# Side-chain edits in a minibinder against a Mucorales YCII-related protein

How can a small helical protein grip a surface where leucines lie among charged side chains? The site considered here, on a YCII-related domain-containing protein from Mucorales, comprises a helical face and neighboring strands and loops. Covering its hydrocarbon risks stripping water from its charges, which then need other partners. All structures and binding effects described here are computed, not measured.

Target sequence, possibly a single domain of the protein: MNALRSIQLLNRYQSRVYSTQGKNLFLVIVHDYKDKDALQRRLNAREKHLERAKQSLHSGVIQSGGPLLDSHEGGKMVGSALVVQASSEAEVHQLIKDDPYIEGKVWEKWEIYPYKLALKADKA

Starting binder, a 66-residue design with two helices: QALSPELEEELKEFRAAYRASKAKFKQMVEERQKKQGKPLSSDEAMSMYTRYMTKWESEYFERLSQ

This is the structural model for those sequences.
């Protein structure tokens, strides 16, 4: 048991260091299901989703993100935009698939774009 | 990976803050209905909730980045 745990910890450490050093940014545009019950499912899963988002911000997996709205006036959520740090597009797909919004049938589909942050304002 | 004790405590604080914000939103809905003299429609309530919760989310996570 202790030897196996030690090997697993070493592998996780090496994997983490390797992934962190070689990671790129991806812009992810996520689209919600559009049926009349989709917003309620989003609200039902939101606490767990935001807990995961907080962890992801802490680890650096998510660099920024937030909901997409159908307008600034009416303000209904229709999706999400995320800037994700990952080593590959495949890793980004897995990160999205693991989100509480997938199990909760909030997120229907998503698009992934390789991305570079070239300009950033001093103040948001 | 296992969470640090610090992150675990931050998550407990997040859950408390999030649940308090939902309770505050319920209060705001009740006050709005009282002021207008009739219940909010489902669409009005969902729009109001969406705006309130996206604002709360932005402010909460913005403070963490300070």
């Amino acid at each position: 048991m202790n030897a196996l745990r030690s090997i697993q910890l070493l592998n996780r450490y090496q994997s983490r260091v390797y992934s962190t050093q070689g990671k790129n940014l991806f812009l992810v545009i996520v689209h919600d299901y559009k049926d009349k019950d989709a917003l309620q499912r989003r609200l039902n899963a939101r606490e767990k989703h935001l807990e995961r988002a907080k962890q992801s911000l802490h680890s650096g997996v998510i660099q920024s993100g937030g909901p997409l709205l159908d307008s600034h006036e009416g303000g209904k959520m229709v999706g999400s935009a995320l800037v994700v740090q990952a080593s590959s597009e495949a890793e980004v797909h897995q990160l999205i698939k693991d989100d509480p919004y997938i199990e909760g049938k909030v997120w229907e589909k998503w698009e992934i774009y390789p991305y570079k942050l070239a300009l950033k304002a001093d103040k948001a | 990976q296992a969470l640090s004790p610090e992150l675990e405590e931050e998550l407990k604080e997040f859950r408390a803050a999030y649940r308090a914000s939902k309770a505050k939103f319920k209060q705001m809905v009740e006050e709005r209905q009282k002021k207008q003299g009739k219940p909010l429609s489902s669409d009005e309530a969902m729009s109001m909730y969406t705006r309130y919760m996206t604002k709360w989310e932005s402010e909460y996570f913005e403070r963490l980045s300070q």

Each trial edits the parent sequence, meaning the best design so far, and is compared with it. Edited residues belong to the binder, and the residues they contact belong to the target.

## 1. Met46Phe, Glu57Ala and Phe61His

In the binder's second helix, Met46 lies against target Leu39 and Leu43, Glu57 forms a salt bridge with Arg46 and touches Leu50, and Phe61 rests on Lys54 and Leu57. The calculation disfavors editing them together, so the parent sequence stays. The variant has no reliable pose. Losing a charge pair and making a hydrophobic contact more polar are both plausible costs.

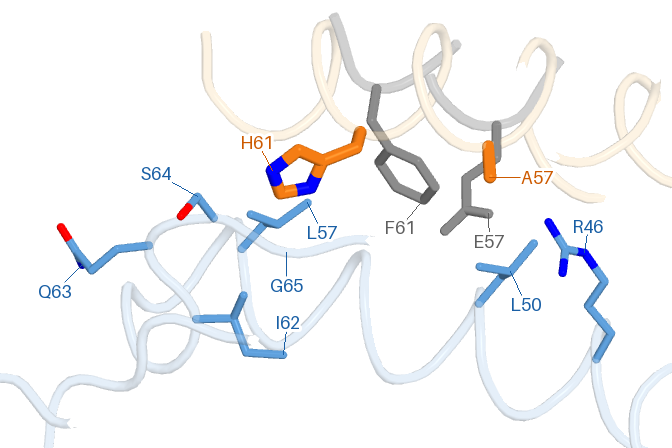
Phe61His and Glu57Ala, laid onto the parent's pose near target Arg46, Leu50 and Leu57, with old side chains gray, new ones orange and target residues blue. These views use one predicted model apiece and draw its polar contacts as dashes; the text goes by what most predictions agree on, which may be fewer bonds.

## 2. Gln1Arg and Arg51His

Gln1 has no stable target contact, and Arg51 only grazes target Glu73 and Gly74. Predicted binding is essentially unchanged, and neither edit is kept. Neither new residue holds a contact, although binder Met53 now leans on target Arg46. The edited positions probably contribute little in this pose.

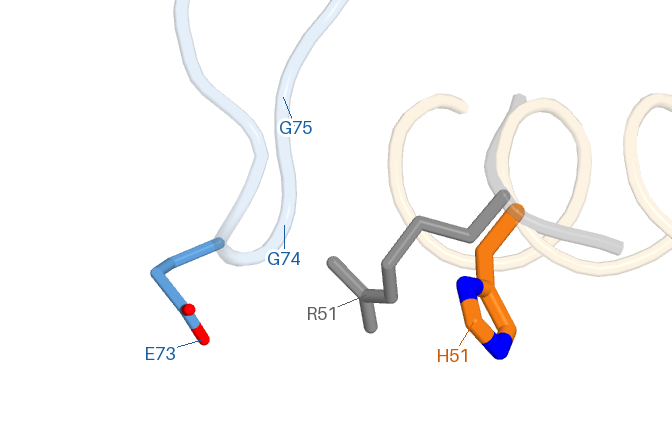
Arg51His beside target Glu73, Gly74 and Gly75.

## 3. Arg15Trp, Asp43Gln and Phe61Trp

Arg15 forms a salt bridge with target Glu51, Asp43 brushes Lys76, and Phe61 covers Lys54 and Leu57. This combination is predicted to destabilize the complex and is dropped. Its placement is too uncertain to assign contacts, but the lost salt bridge or the bulk of the tryptophans could be responsible.

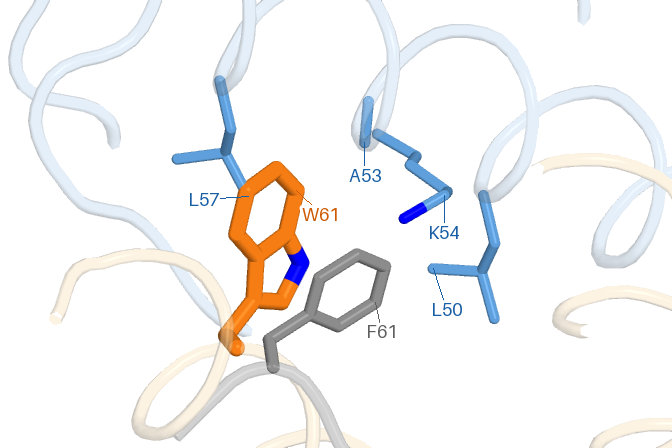
Phe61Trp, laid onto the parent's pose near target Leu50, Lys54 and Leu57.

## 4. Tyr18Phe

Tyr18, in the first helix, sits against target Glu47 and Leu50. Removing its hydroxyl is about neutral in the calculation, and the parent sequence is retained. The hydroxyl may be dispensable, though this is tentative because the variant's pose is unreliable.

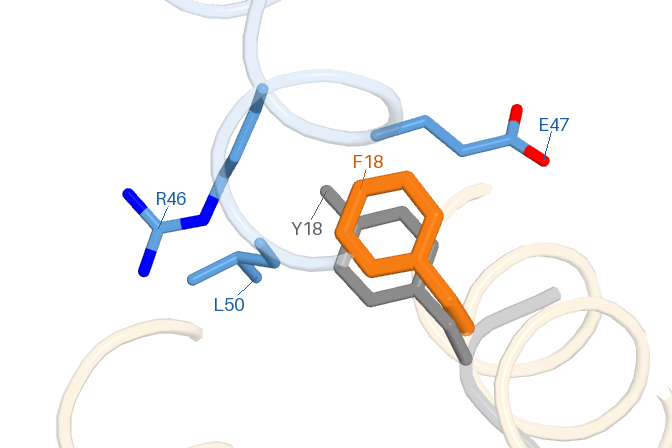
Tyr18Phe beside target Arg46, Glu47 and Leu50.

## 5. Met53Leu and Phe61Arg

Met53 has a backbone hydrogen bond with target Arg46, while Phe61 lies on Lys54 and Leu57. Predicted binding is weaker, and both edits are discarded. No dependable pose emerges. Arginine could be a poor neighbor for target Lys54, but its effect cannot be separated from that of the leucine.

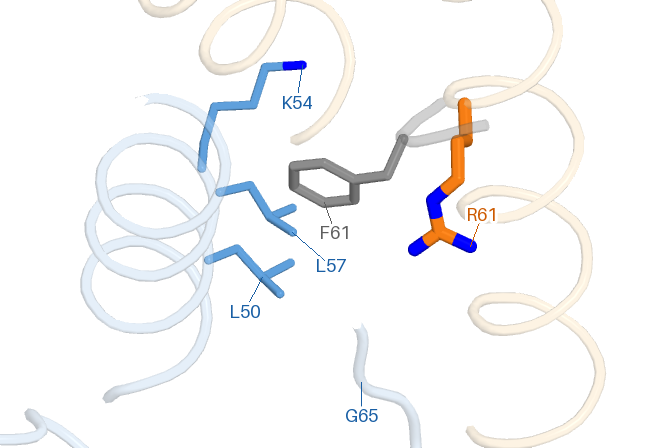
Phe61Arg near target Leu50, Lys54 and Leu57.

## 6. Met53Trp and Leu64Pro

Met53 meets target Arg46 through a backbone hydrogen bond, and Leu64, in the binder's terminal loop, just reaches Lys54. The pair is favored by the calculation and enters the parent sequence.

Trp53 lies against Arg46, while Pro64 has no steady partner. The binder also shifts: its Tyr49 gains target Leu39 and Arg42, and its Met46 trades Leu43 for Lys76. A broad aromatic ring suits an arginine side chain, which may explain the gain, although the proline could also contribute.

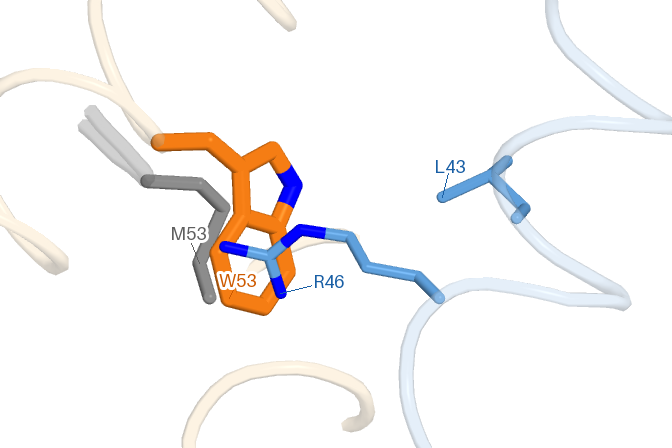
Met53Trp beside target Leu43 and Arg46.

## 7. Glu57Asp

Glu57 pairs with target Arg46. Shortening it by one methylene is predicted to stabilize the complex, and Asp57 is carried forward.

The salt bridge survives. Binder Lys22 and Trp53 now reach target Leu43, and Thr50 reaches Gly75, while Tyr49 loses Arg46 and Thr54 loses Pro67. The shorter acid may keep the charge pair while letting the helices settle more snugly around Leu43.

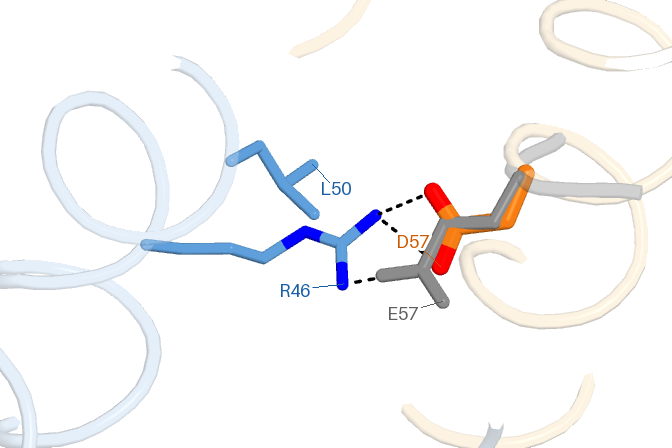
Glu57Asp beside target Arg46 and Leu50.

## 8. Glu10Ser, Ser42Glu and Tyr52Phe

Glu10 forms a salt bridge with target Lys54, whereas Ser42 and Tyr52 have no lasting contacts. Predicted binding is stronger, and all three edits are adopted.

Ser10 hydrogen-bonds to Lys54, Glu42 meets the loop residue Lys36, and Phe52 stays off the target. Binder Phe25 also joins the packing on target Leu43. An acid near Lys36 may help, but no edit is isolated here.

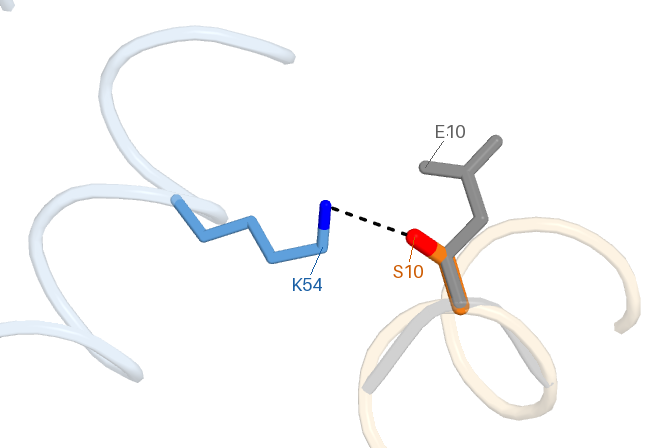
Glu10Ser beside target Lys54.

## 9. Leu7Phe and Met46Ala

Leu7 touches target His58, and Met46 spans Leu39 and Lys76. The calculation favors this variant, which becomes the parent sequence.

Phe7 extends across Lys54, Gln55 and His58, while Ala46 keeps only Lys76. Binder Ser47 hydrogen-bonds to the backbone of target Gly74, and Thr50 gains Leu69 and Gly74, although Asp43 loses its salt bridge with Lys76. The ring plausibly covers more of the target helix, and the alanine may let the loop approach.

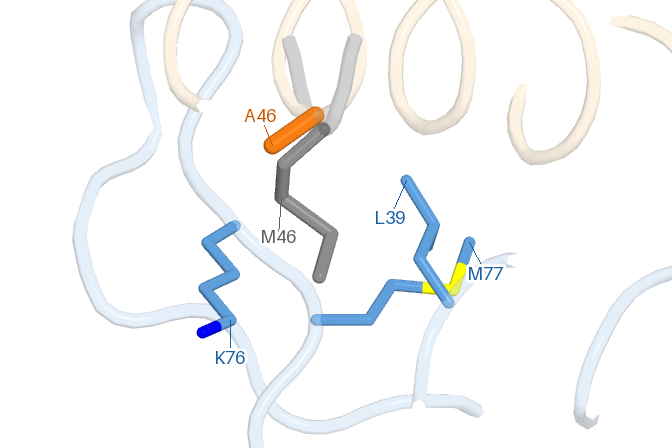
Met46Ala near target Leu39, Lys76 and Met77.

## 10. Phe7Asp, Phe25Leu and Ser47Gly

Phe7 covers target Lys54, Gln55 and His58, Phe25 touches Leu43, and Ser47 bonds to the Gly74 backbone. These edits are predicted to destabilize the complex and are not kept. Asp7 and Leu25 lose steady contact, and Gly47 only skims the loop. The cost could lie at any of these sites.

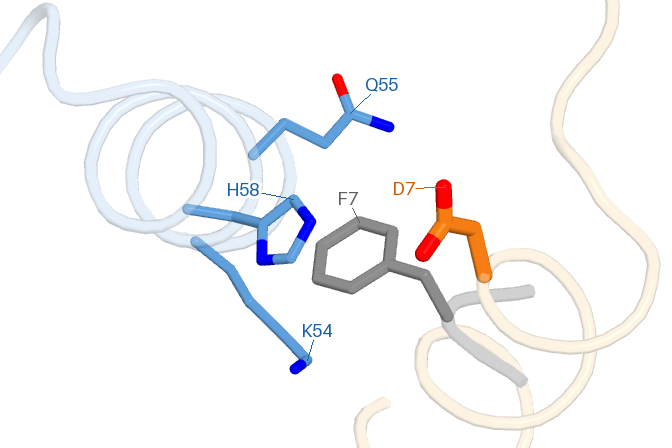
Phe7Asp near target Lys54, Gln55 and His58.

## 11. Lys22Glu, Glu42Ala and Asp57Glu

Lys22 rests on target Leu43, Glu42 on Lys36, and Asp57 pairs with Arg46. Predicted binding is weaker, leaving the parent sequence in place.

Glu22 sits close to the like charge of target Glu47, and Ala42 loses Lys36. Glu57 keeps the salt bridge and touches Leu50, but it reverses an edit that helped on its own. That reversal and the repulsion may both count.

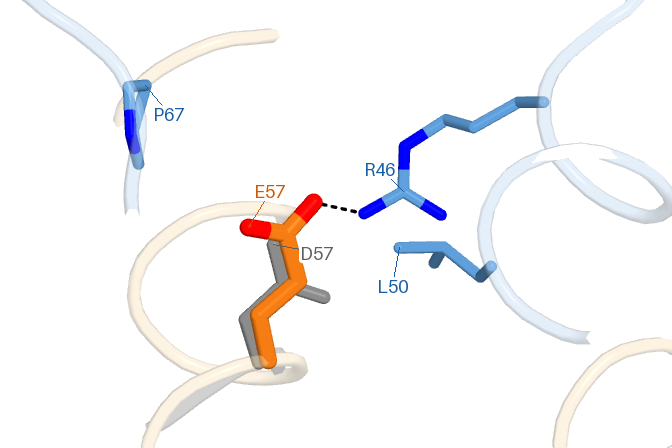
Asp57Glu near target Arg46, Leu50 and Pro67.

## 12. Phe7Glu and Trp53Met

Phe7 lies over target Lys54, Gln55 and His58, and Trp53 over Leu43 and Arg46. The variant is disfavored by the calculation and set aside. Glu7 finds no steady partner, and Met53 contacts only Arg46. Binder Lys22 and Phe25 also leave target Leu43, so lost hydrophobic burial is a likely cause.

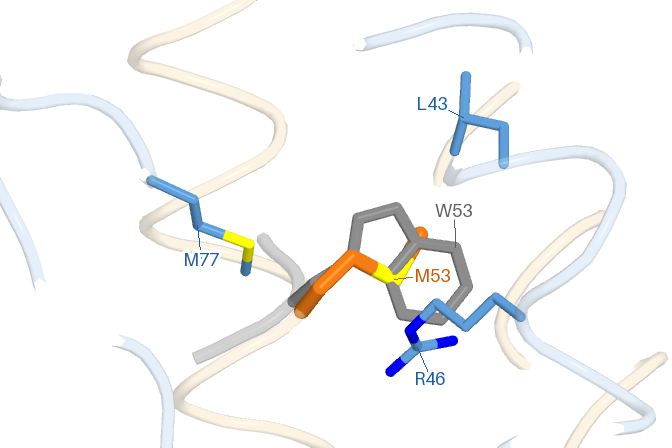
Trp53Met near target Leu43, Arg46 and Met77.

## 13. Phe7Met and Phe14His

Along the first helix, Phe7 contacts target Lys54, Gln55 and His58, and Phe14 contacts Leu50, Glu51 and Lys54. Predicted binding is much weaker, and the edits are rejected.

Met7 loses Lys54, and His14 loses Glu51. These modest changes do not fully explain so large an effect. A polar imidazole against target Leu50 may be costly, but it is not tested alone.

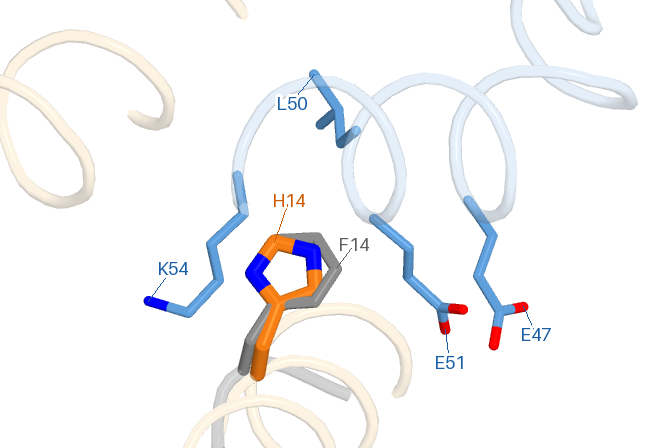
Phe14His near target Leu50, Glu51 and Lys54.

## 14. Glu42Lys

Glu42 lies against target Lys36. Reversing its charge is predicted to destabilize the complex, so the glutamate stays.

Lys42 still touches Lys36 and hydrogen-bonds to its backbone. Binder Asp43 regains its salt bridge with target Lys76, but Ser47 and Thr50 lose Gly74. Like charges at Lys36 and a loosened hold on the loop probably outweigh the new bonds.

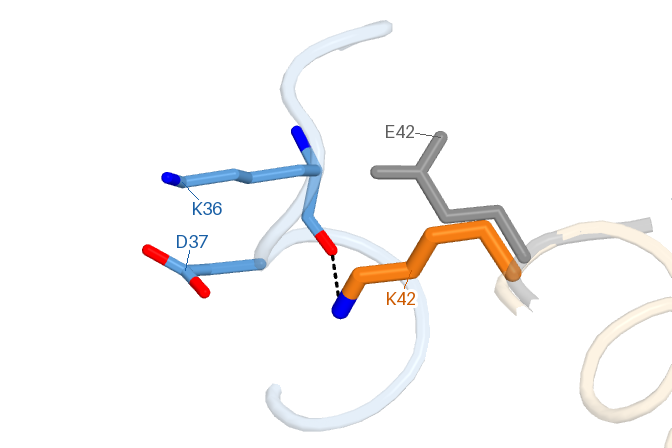
Glu42Lys beside target Lys36 and Asp37.

## 15. Phe7Gln and Glu42Ala

Phe7 spans target Lys54, Gln55 and His58, while Glu42 meets Lys36. The calculation strongly disfavors the pair, and neither edit is retained. Gln7 reaches only His58, and Ala42 has no stable contact. Binder Leu11 also loses target Lys54, and Ser47 its bond to Gly74, suggesting that both ends of the interface loosen.

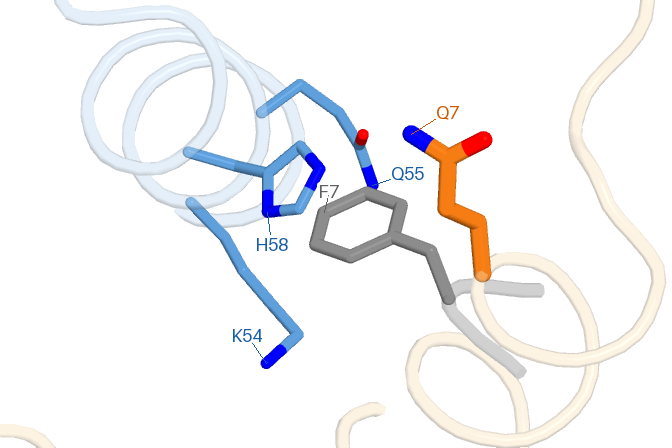
Phe7Gln near target Lys54, Gln55 and His58.

## 16. Arg15Tyr and Glu42Arg

Arg15 forms a salt bridge with target Glu51, and Glu42 touches Lys36. Predicted binding is weaker, so the parent sequence stands.

Tyr15 lies on Glu47 and Glu51, with a hydrogen bond to Glu51 replacing the charge pair. Arg42 remains against Lys36, while binder Ser47 and Thr50 lose target Gly74. The resemblance to Glu42Lys suggests that the positive charge contributes to the loss.

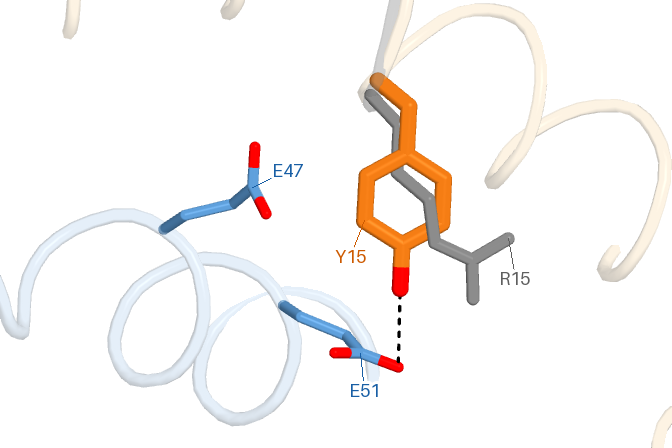
Arg15Tyr beside target Glu47 and Glu51.

## 17. Phe7Glu and Asp57Glu

Phe7 rests on target Lys54, Gln55 and His58, and Asp57 is paired with Arg46. Together the edits are predicted to destabilize the complex greatly, and they are discarded.

Glu7 hydrogen-bonds to His58 but leaves Lys54 and Gln55. Glu57 keeps its salt bridge, yet binder Lys22 loses target Leu43 and Ser47 loses Gly74. Lost aromatic coverage and the longer acid probably both contribute.

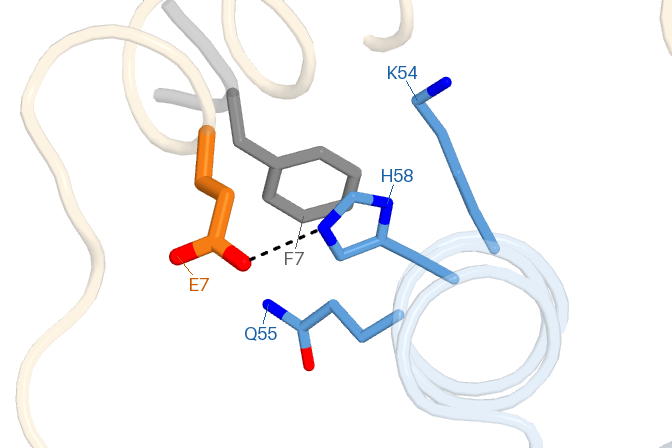
Phe7Glu near target Lys54, Gln55 and His58.

## 18. Phe7Gln, Ala46Glu and Asp57Leu

Phe7 covers target Lys54, Gln55 and His58, Ala46 touches Lys76, and Asp57 pairs with Arg46. Predicted binding is far weaker, and the variant is not adopted.

Gln7 keeps only His58. Glu46 gains Leu39 and a salt bridge with Lys76, while Leu57 exchanges Arg46 for Leu50 and Pro67. Binder Lys22 and Phe25 leave target Leu43. The new contacts apparently cannot offset the lost packing and the lost partner for Arg46.

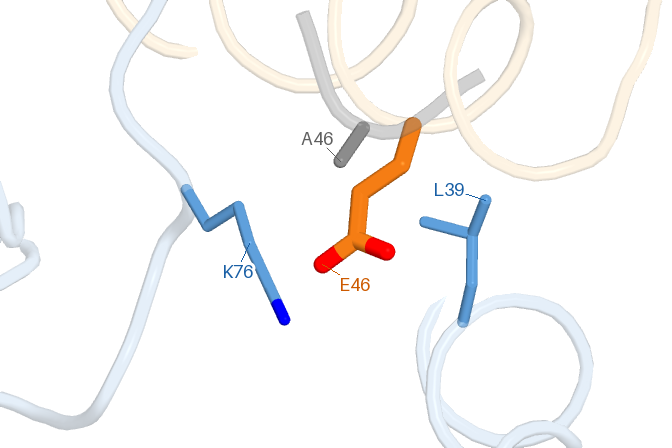
Ala46Glu beside target Leu39 and Lys76.

## The resulting design

The best design comes from trial 9 and carries Leu7Phe, Glu10Ser, Ser42Glu, Met46Ala, Tyr52Phe, Met53Trp, Glu57Asp and Leu64Pro. Its interface is modelled with confidence, and its predicted binding is far stronger than that of the starting binder.

Final sequence: QALSPEFEESLKEFRAAYRASKAKFKQMVEERQKKQGKPLSEDEAASMYTRFWTKWDSEYFERPSQ

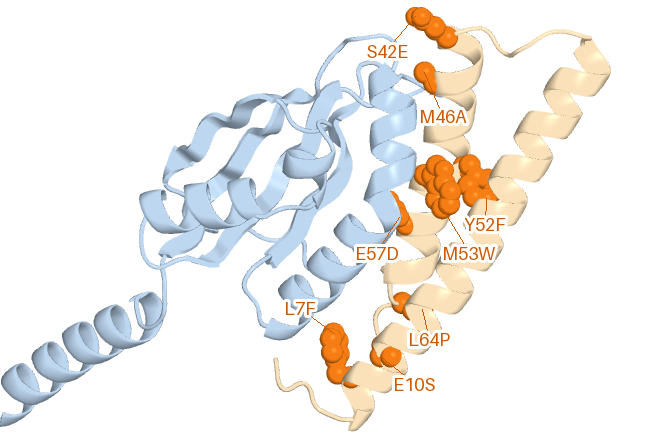
The final complex, with the target pale blue, the binder pale orange and side chains that differ from the start as orange spheres.

## What the predictions favor

The predictions favor aromatic coverage of the target's helical face. Binder Phe7, Phe14, Tyr18 and Phe61 cover the stretch from target Arg46 to His58, while Phe25, Tyr49 and Trp53 gather around target Leu43. Every variant replacing Phe7, Phe14, Trp53 or Phe61 is disfavored, though each also carries other edits.

Complementary charges accompany this packing. Binder Arg15 and Arg19 pair with target Glu51 and Glu47, and Glu42 faces target Lys36. At binder position 57, the short aspartate is favored over glutamate as the partner for target Arg46. Compact side chains appear to suit the target's Gly74 to Lys76 loop, where binder Ala46 packs and Ser47 and Thr50 hydrogen-bond to the backbone.

The calculations argue against a positive charge at binder position 42 and, less directly, against an acid at position 22 or polar replacements for the interface phenylalanines. A new hydrogen bond or salt bridge is no assurance of stronger predicted binding when packing is lost elsewhere.